Scientist: The target is a VpsR-related response regulator from Burkholderia ubonensis, with this sequence: MHDSCSVSSILAPGSAPRLTIAHSDEASTAQLPAVRPLVYLSPCPDAALVTHLLERRWDVLRARSAHEAQRLVKPEIAHAGIVDLDGFTSRDIATLEPILRHQQIGWIALADSTRLAEPDIRKLIRQCCFDYVKDAPTLTTIGYLVGHAYGMMTLCDLD

The starting design is a 65-residue minibinder: SRPKRQDLGGDLKKALGAMQAFAKEASKKIKKLKKKDPKLAKEAQAVLNTKKKEIEELKQHVKAQ

In silico complex, binder last:
């Protein structure tokens, strides 16, 4: 289990997929972080959030629907994602479960308190998401949680 | 297997604690991995270094509040 996602389980040879590390050492600054892929699933992407994530050196892979996300949730592409549950209708929510179930992606769900009162939304988050943030979170909060999900999913996925 | 859900709900102090705990465990496991697979250990260390930078930034952010 994955509070118990031990690094030795993650790092065992033969685990698929391998670490997804964007290389930036060619920039000659030893301090530059690698660019990391991130899936941002929202029918109406927030430009300020995208700008913030780019500033934190994420390669933001936008998808506006479950259909668009299908090619992005493959192994070796991304280990972290944001799903904007407030942006989807109840009908569309049912289409998200197969996308969010991928074991290689730690999803951060964005859901306000009204949405979180819905049992289907709580079930989806509980079963498929790494964590959630409610009620108009700051961009900084989203950034840290996505970074945490990325680190855990990347190192967990090595076993 | 999928990491256990982190019910942090946007609480940055709880997130900081969870991040620090995970980084400690990751560091121990990477140190042991260096003997078995040095190339993989180097890749994992790069990910951990980025995470450590984020942890330090979060510490300063939390202290500023």
């Amino acid at each position: 289990m994955h509070d118990s996602c031990s690094v030795s389980s993650i790092l065992a040879p033969g685990s698929a997929p391998r670490l997804t590390i964007a290389h930036s050492d060619e920039a000659s600054t030893a301090q530059l972080p690698a660019v990391r892929p991130l899936v941002y699933l929202s029918p109406c992407p927030d430009a300020a959030l995208v700008t913030h994530l780019l500033e934190r050196r994420w390669d933001v892979l936008r998808a506006r629907s479950a259909h668009e996300a299908q090619r992005l949730v493959k192994p070796e592409i991304a280990h972290a994602g944001i799903v904007d549950l407030d942006g989807f209708t109840s009908r569309d929510i049912a289409t998200l479960e197969p996308i969010l179930r991928h074991q290689q992606i730690g999803w951060i769900a964005l859901a306000d308190s009204t949405r979180l009162a819905e049992p289907d939304i709580r079930k989806l988050i509980r079963q498929c998401c790494f964590d959630y943030v409610k009620d108009a979170p700051t961009l900084t909060t989203i950034g840290y949680l996505v970074g945490h999900a990325y680190g855990m999913m990347t190192l967990c996925d090595l076993d | 297997s999928r990491p256990k859900r982190q019910d942090l709900g946007g609480d940055l102090k709880k997130a900081l604690g969870a991040m620090q705990a995970f980084a400690k465990e990751a560091s121990k496991k990477i140190k042991k991995l260096k003997k078995k697979d040095p190339k993989l250990a180097k890749e994992a260390q790069a990910v951990l270094n980025t995470k450590k930078k984020e942890i330090e930034e979060l510490k300063q952010h939390v202290k500023a509040q």

Colleague: Every structure and outcome here comes from computational prediction, not from measurement.

Scientist: The first mutant combines K4E and A44M. The binder's loop residue K4 grazes target F130, and A44 in helix 2 rests against target L158. How does the pair look for binding?

Colleague: Poor; predicted binding deteriorates. E4 still only grazes F130. M44 reaches target T154 and L155 as well as L158, but binder Q6 loses target M152 and binder V47 loses target I21. The longer side chain may disturb the fit, though either change could be responsible.

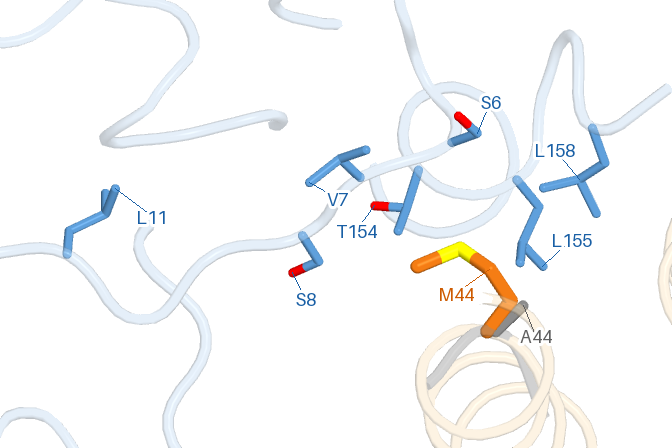
A44M near target T154, L155 and L158, with the old side chain gray, the new one orange and target residues blue. In every panel, a dashed line is a polar contact in that particular model; a bond that most other predictions lack is treated as absent in the text.

Scientist: Can A44E alone, putting an acid beside target L158, be regarded as beneficial?

Colleague: No, it is predicted to be strongly detrimental, and the binder has no reliable placement. A charge is probably costly against a nonpolar leucine.

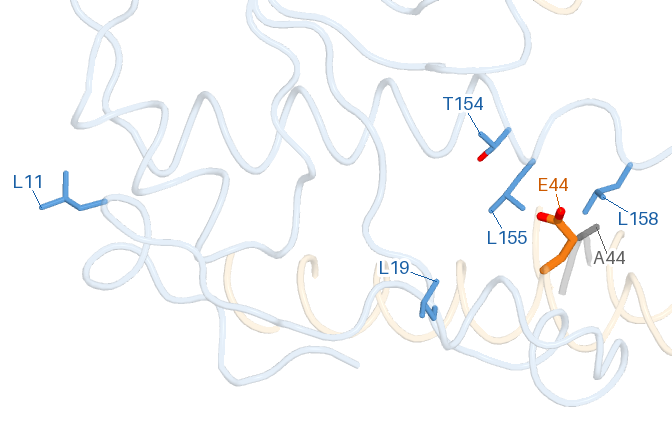
A44E with target T154, L155 and L158.

Scientist: I30, in binder helix 1, has no consistent target contact. Is I30F likely to hurt the interaction?

Colleague: Yes, it is expected to hurt. F30 just brushes target L158, and binder E43 gains a salt bridge to target R18, while binder Q6 loses target M152. These contacts don't clearly explain the decline.

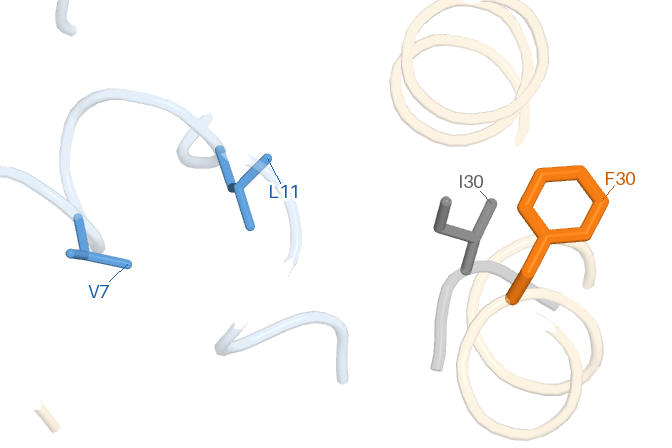
I30F with target V7 and L11.

Scientist: Binder loop residue R2 hydrogen-bonds to the backbone of target C128, and V47 in helix 2 lies against target L19, I21 and L155. Is the mutant with R2Y and V47P a better binder than the baseline?

Colleague: No, it is predicted to be far poorer, with no trustworthy bound arrangement. Proline lacks the backbone NH that a helix needs and may distort helix 2, but R2Y could contribute too.

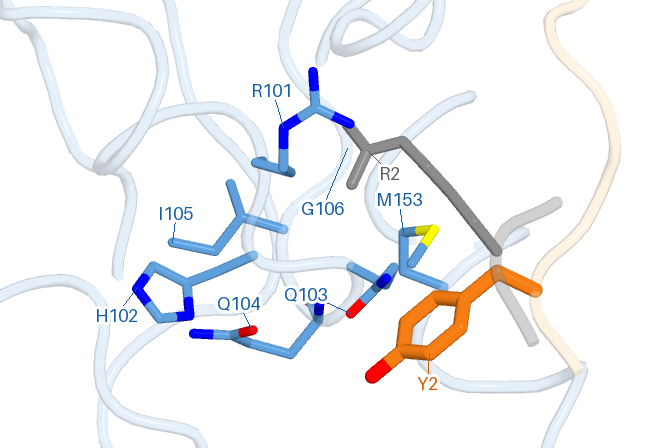
R2Y with target R101 through G106 and M153.

Scientist: In binder helix 1, L12 touches target T141 and E25 has no regular partner. Does binding survive L12Y with E25Y intact?

Colleague: No, modelled binding weakens, and the binder's position becomes uncertain. Tyrosine may be too bulky beside T141, although the two changes can't be separated.

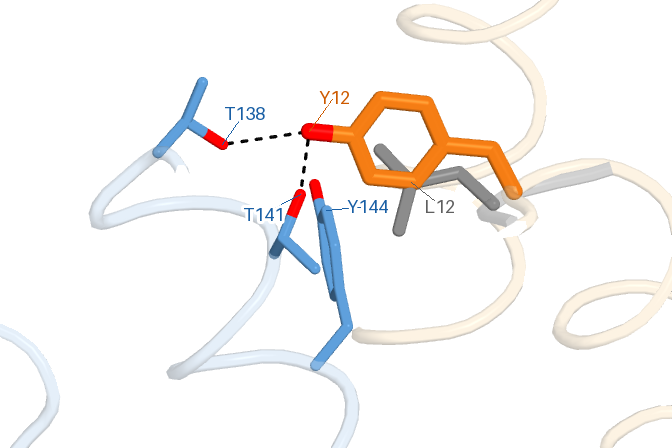
L12Y with target T138, T141 and Y144.

Scientist: L58, in binder helix 2, leans on target Y144 and hydrogen-bonds to it through the backbone. How does L58N look?

Colleague: Poor; computed binding deteriorates, and the placement is too doubtful to read new contacts. Small, polar asparagine probably covers the aromatic ring less well than leucine.

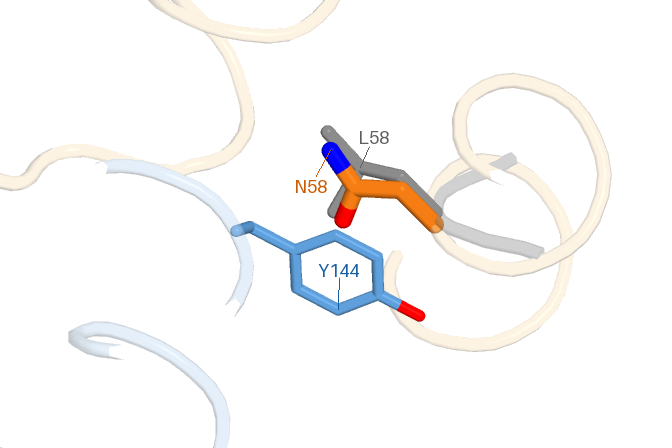
L58N beside target Y144, with the mutant laid onto the earlier design's pose.

Scientist: Can L12D, replacing only the binder leucine that meets target T141, be considered beneficial?

Colleague: No, it is predicted to be detrimental, and no dependable complex emerges. Aspartate is shorter and prefers water, so it likely gives up a useful nonpolar contact.

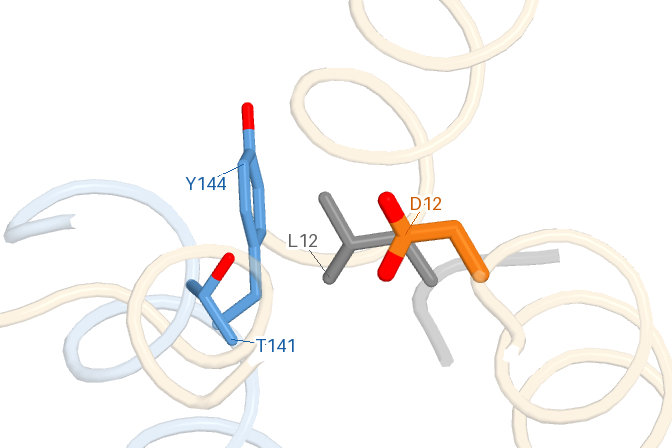
L12D near target T141 and Y144, with the mutant laid onto the earlier design's pose.

Scientist: Binder loop residue Q6 shares a backbone hydrogen bond with target F130 and touches F130, D131 and M152. Is Q6Y likely to hurt?

Colleague: Yes, the prediction is that it hurts. Y6 keeps the backbone bond and the F130 and M152 contacts, trading D131 for target H148. Binder R5 gains a hydrogen bond to the backbone of target I125, while binder V47 loses target I21. The rigid ring may fit less comfortably than glutamine, but the contacts leave the cause unclear.

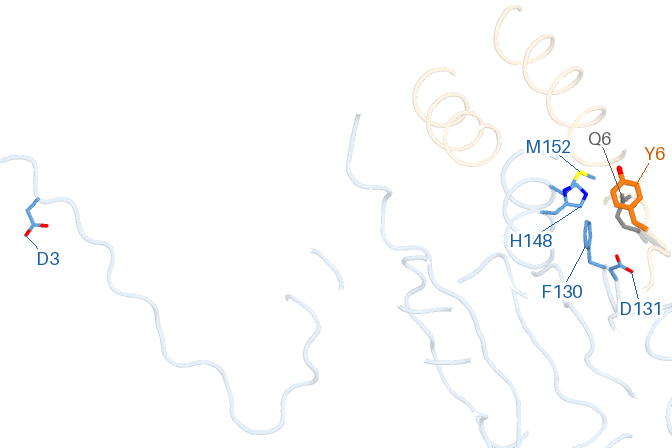
Q6Y with target F130, D131, H148 and M152.

Scientist: Back at binder A44, beside target L158, does A44L make a better binder than the baseline?

Colleague: No, a poorer one in the prediction, with no settled position on the target. Since methionine and glutamate also appear in poorer mutants, this spot probably has little room, even for a hydrophobic side chain.

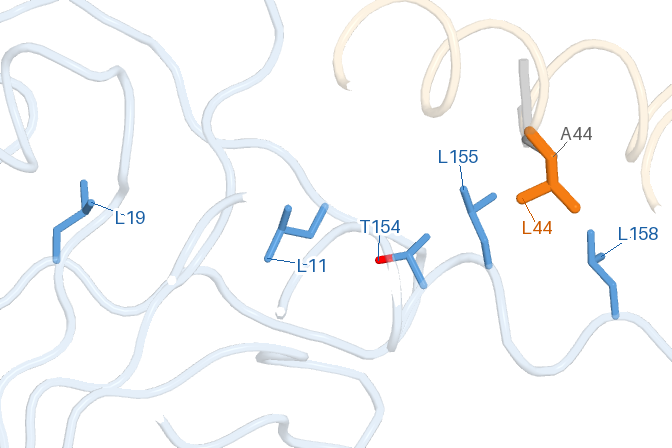
A44L with target T154, L155 and L158.

Scientist: A26 in binder helix 1 skims target L155, and E43 in helix 2 skims target L19 and I21. Does binding survive A26L with E43G?

Colleague: It is expected to weaken, and the bound geometry is uncertain. Leucine might crowd its neighbours, or flexible glycine might loosen helix 2.

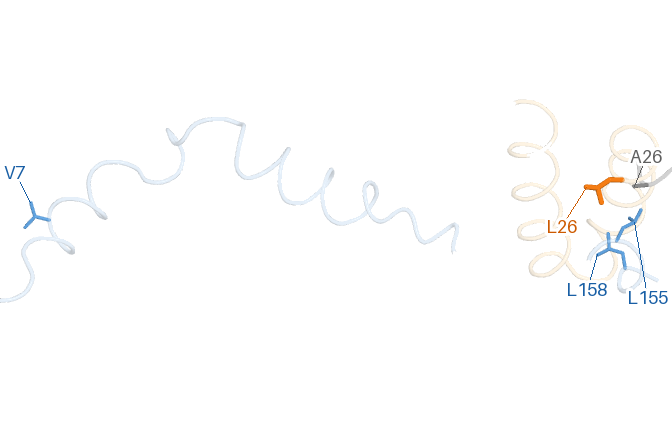
A26L with target V7, L155 and L158.

Scientist: A15, in binder helix 1, only just reaches target L145. How does A15L look for binding?

Colleague: Very promising: predicted binding improves greatly, and this mutant becomes the baseline. L15 nestles against target Y144, L145 and H148, although binder V47 loses target I21. Leucine probably fills space along the target helix that alanine leaves empty, burying more nonpolar surface.

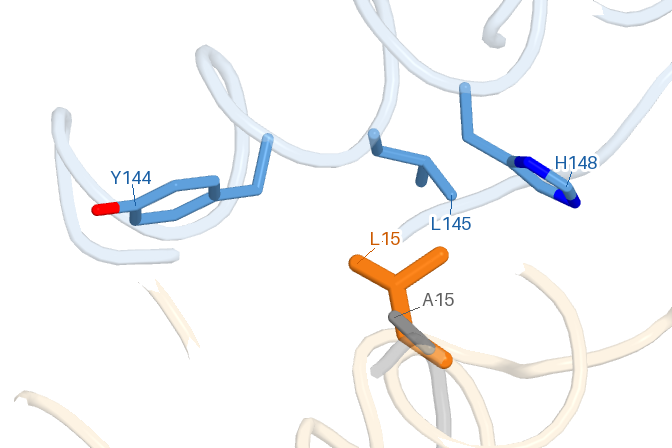
A15L with target Y144, L145 and H148.

Scientist: Binder loop residue L8 touches target D131 and hydrogen-bonds to it through the backbone. Can L8F be regarded as beneficial on this new baseline?

Colleague: No, it is predicted to be inconsequential, so L8 stays. F8 keeps those interactions and adds target L145 and H148. Binder L15 already covers both, which may leave little to gain.

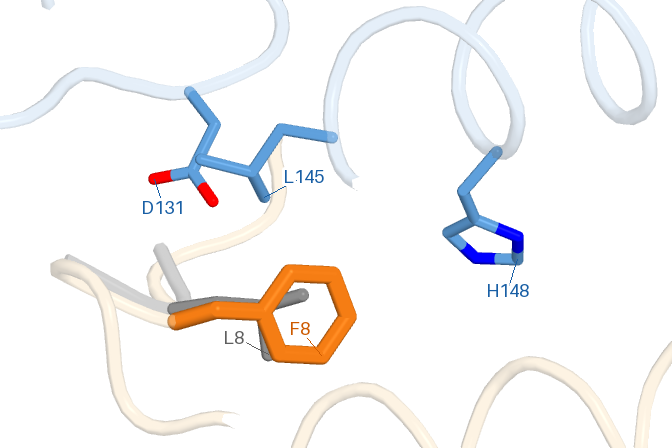
L8F with target D131, L145 and H148.

Scientist: Binder K4 grazes target F130, and E54 in helix 2 forms a salt bridge with target R36. Is K4E with E54T likely to hurt?

Colleague: Yes, it is expected to. E4 remains at the fringe of F130, while T54 gives up the salt bridge and meets target Y144. The cost could come from the lost bridge, the charge reversal in the loop, or both.

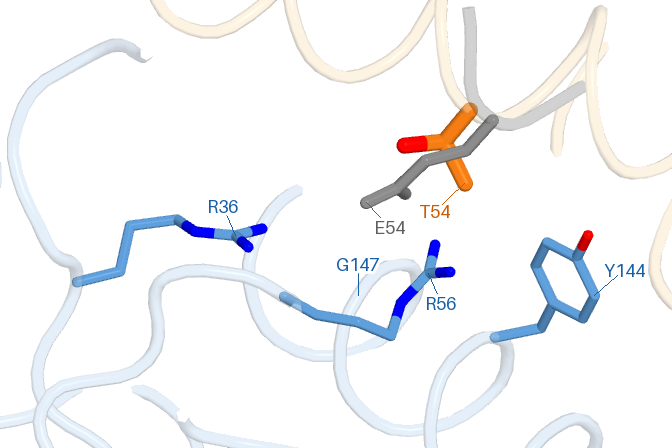
E54T with target R36, R56, Y144 and G147.

Scientist: T50, in binder helix 2, lightly touches target R36. Is the T50E version a better binder than the baseline?

Colleague: No, they're predicted to be on par, and T50 stays. Despite its opposite charge, E50 only brushes R36, and binder L8 stops resting against target D131. Merely placing an acid near an arginine seems insufficient.

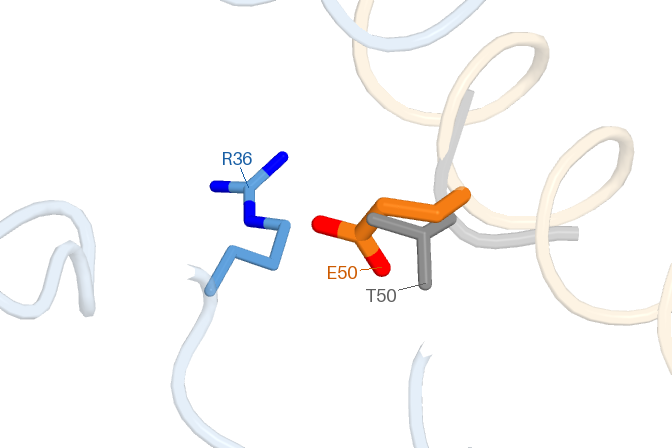
T50E with target R36.

Scientist: Binder L58 still lies against target Y144. Does binding survive L58E intact?

Colleague: No, modelled binding weakens sharply. E58 still meets Y144, but the binder shifts, its L8 no longer rests against target D131, and its E57 leaves Y144. Together with L58N, this suggests the ring needs a nonpolar partner at this position.

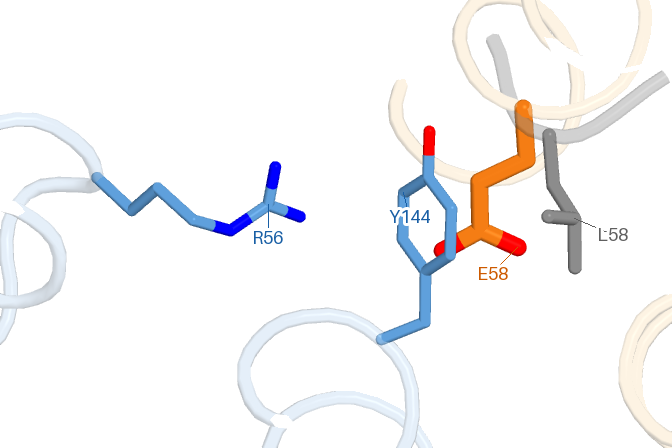
L58E with target R56 and Y144.

Scientist: In binder helix 2, K51 hydrogen-bonds to target H148, and E54 pairs with target R36. How does K51Y with E54T look?

Colleague: Very promising: computed binding improves greatly, and both changes join A15L in the baseline. Y51 keeps a hydrogen bond to H148 and lies across target G147, H148 and G151, while T54 trades R36 for target Y144. Binder L48 now meets target L155, binder T50 meets R36, and binder H61 hydrogen-bonds to Y144. Binder L8 and E57 lose their packing against target D131 and Y144, respectively.

Glycines have no side chain, so they plausibly leave a shallow hollow that suits a flat ring. E54T also appears in a poorer mutant, which hints that tyrosine drives the gain, but that mutant includes K4E, so neither change can take sole credit.

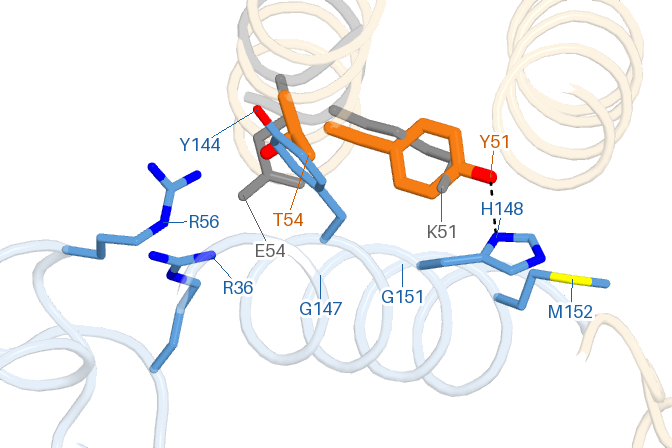
K51Y and E54T with target R36, Y144, G147, H148 and G151.

Scientist: Binder L12 touches target T141, and binder V47 now sits against target Y150, T154 and L155. Can L12S with V47W be considered beneficial?

Colleague: No, the pair is predicted to be highly detrimental. S12 has no lasting contact, and W47 keeps Y150 and L155 while exchanging T154 for target R36 and G151. Binder E57 regains target Y144, but binder R5 loses its hydrogen bond to the backbone of target R126, and binder Q6 and I30 lose packing against target H148 and L158, respectively. Serine may be too small and polar, tryptophan may pry the interface apart, or both.

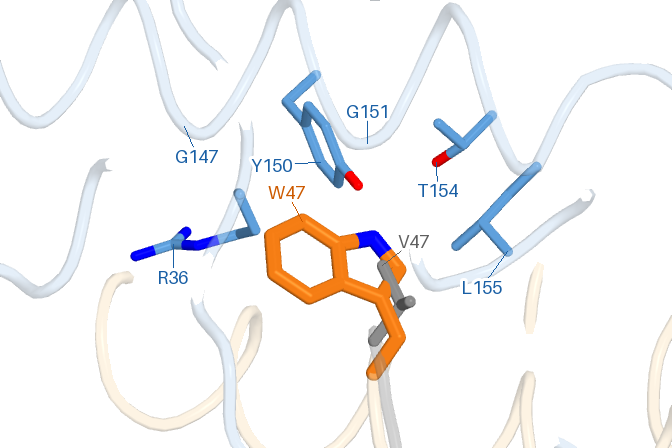
V47W with target R36, Y150, G151, T154 and L155, with the old binder laid onto the new pose.

Scientist: With binder T50 now resting against target R36, is T50E likely to hurt?

Colleague: No, the predicted interaction stays about the same, so T50 is kept. E50 forms a salt bridge with R36 and touches target L32, but hydrogen bonds from binder R5 to the target R126 backbone and from the binder D7 backbone to target D131 disappear. Those losses, or the cost of stripping water from the charges, may offset the bridge.

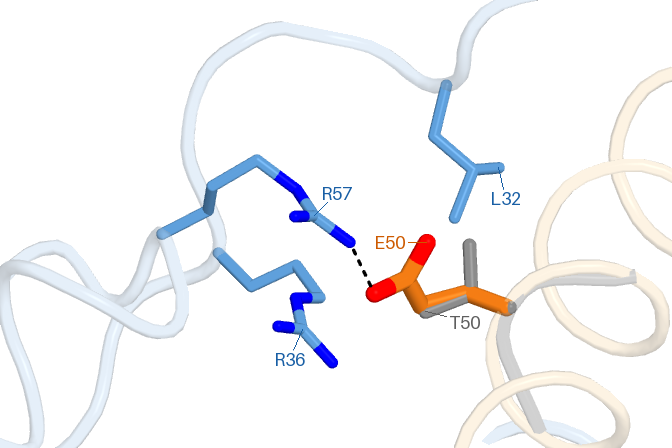
T50E with target L32, R36 and R57, with the old binder laid onto the new pose.

Scientist: Which design is best overall?

Colleague: The one carrying A15L, K51Y and E54T, which is predicted to bind far better than the starting design: SRPKRQDLGGDLKKLLGAMQAFAKEASKKIKKLKKKDPKLAKEAQAVLNTYKKTIEELKQHVKAQ

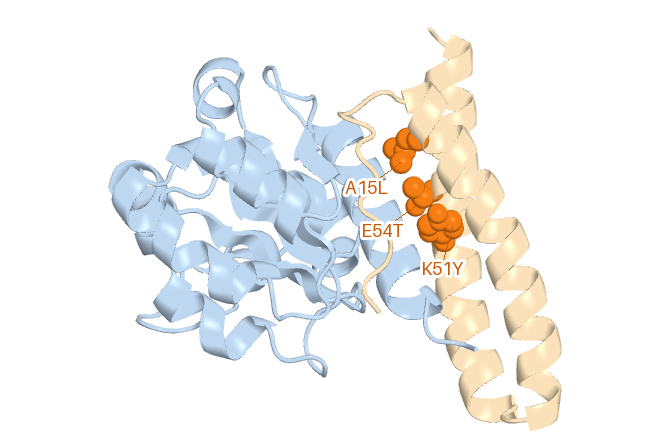
The whole final complex, with the target pale blue, the binder pale orange and the side chains changed by A15L, K51Y and E54T as orange spheres.

Scientist: What does this target want from a binder?

Colleague: The predictions favor close, mostly nonpolar coverage of the target helix from Y144 to L155. That means leucine at binder position 15 against target Y144, L145 and H148, and tyrosine at 51 over target G147 and G151, together with threonine at 54. They favor keeping binder L58 on target Y144, binder L12 on target T141, and a small residue at 44 beside target L158. Binder M19, F22, V47 and L48 extend that surface, while the binder loop from Q6 to G9 holds target F130 and D131 through its backbone, with glutamine preferred over tyrosine at 6.

They argue against polar or acidic replacements at binder position 58, an acid at 12, bulk or charge at 44, and phenylalanine at 30. Proline and tryptophan at 47 are suspect, though each comes with another change. Extra contacts alone, such as a ring at 8 or a salt bridge from 50, bring no predicted gain; the favored side chains seem to fill open space while leaving the loop's hydrogen bonds in place.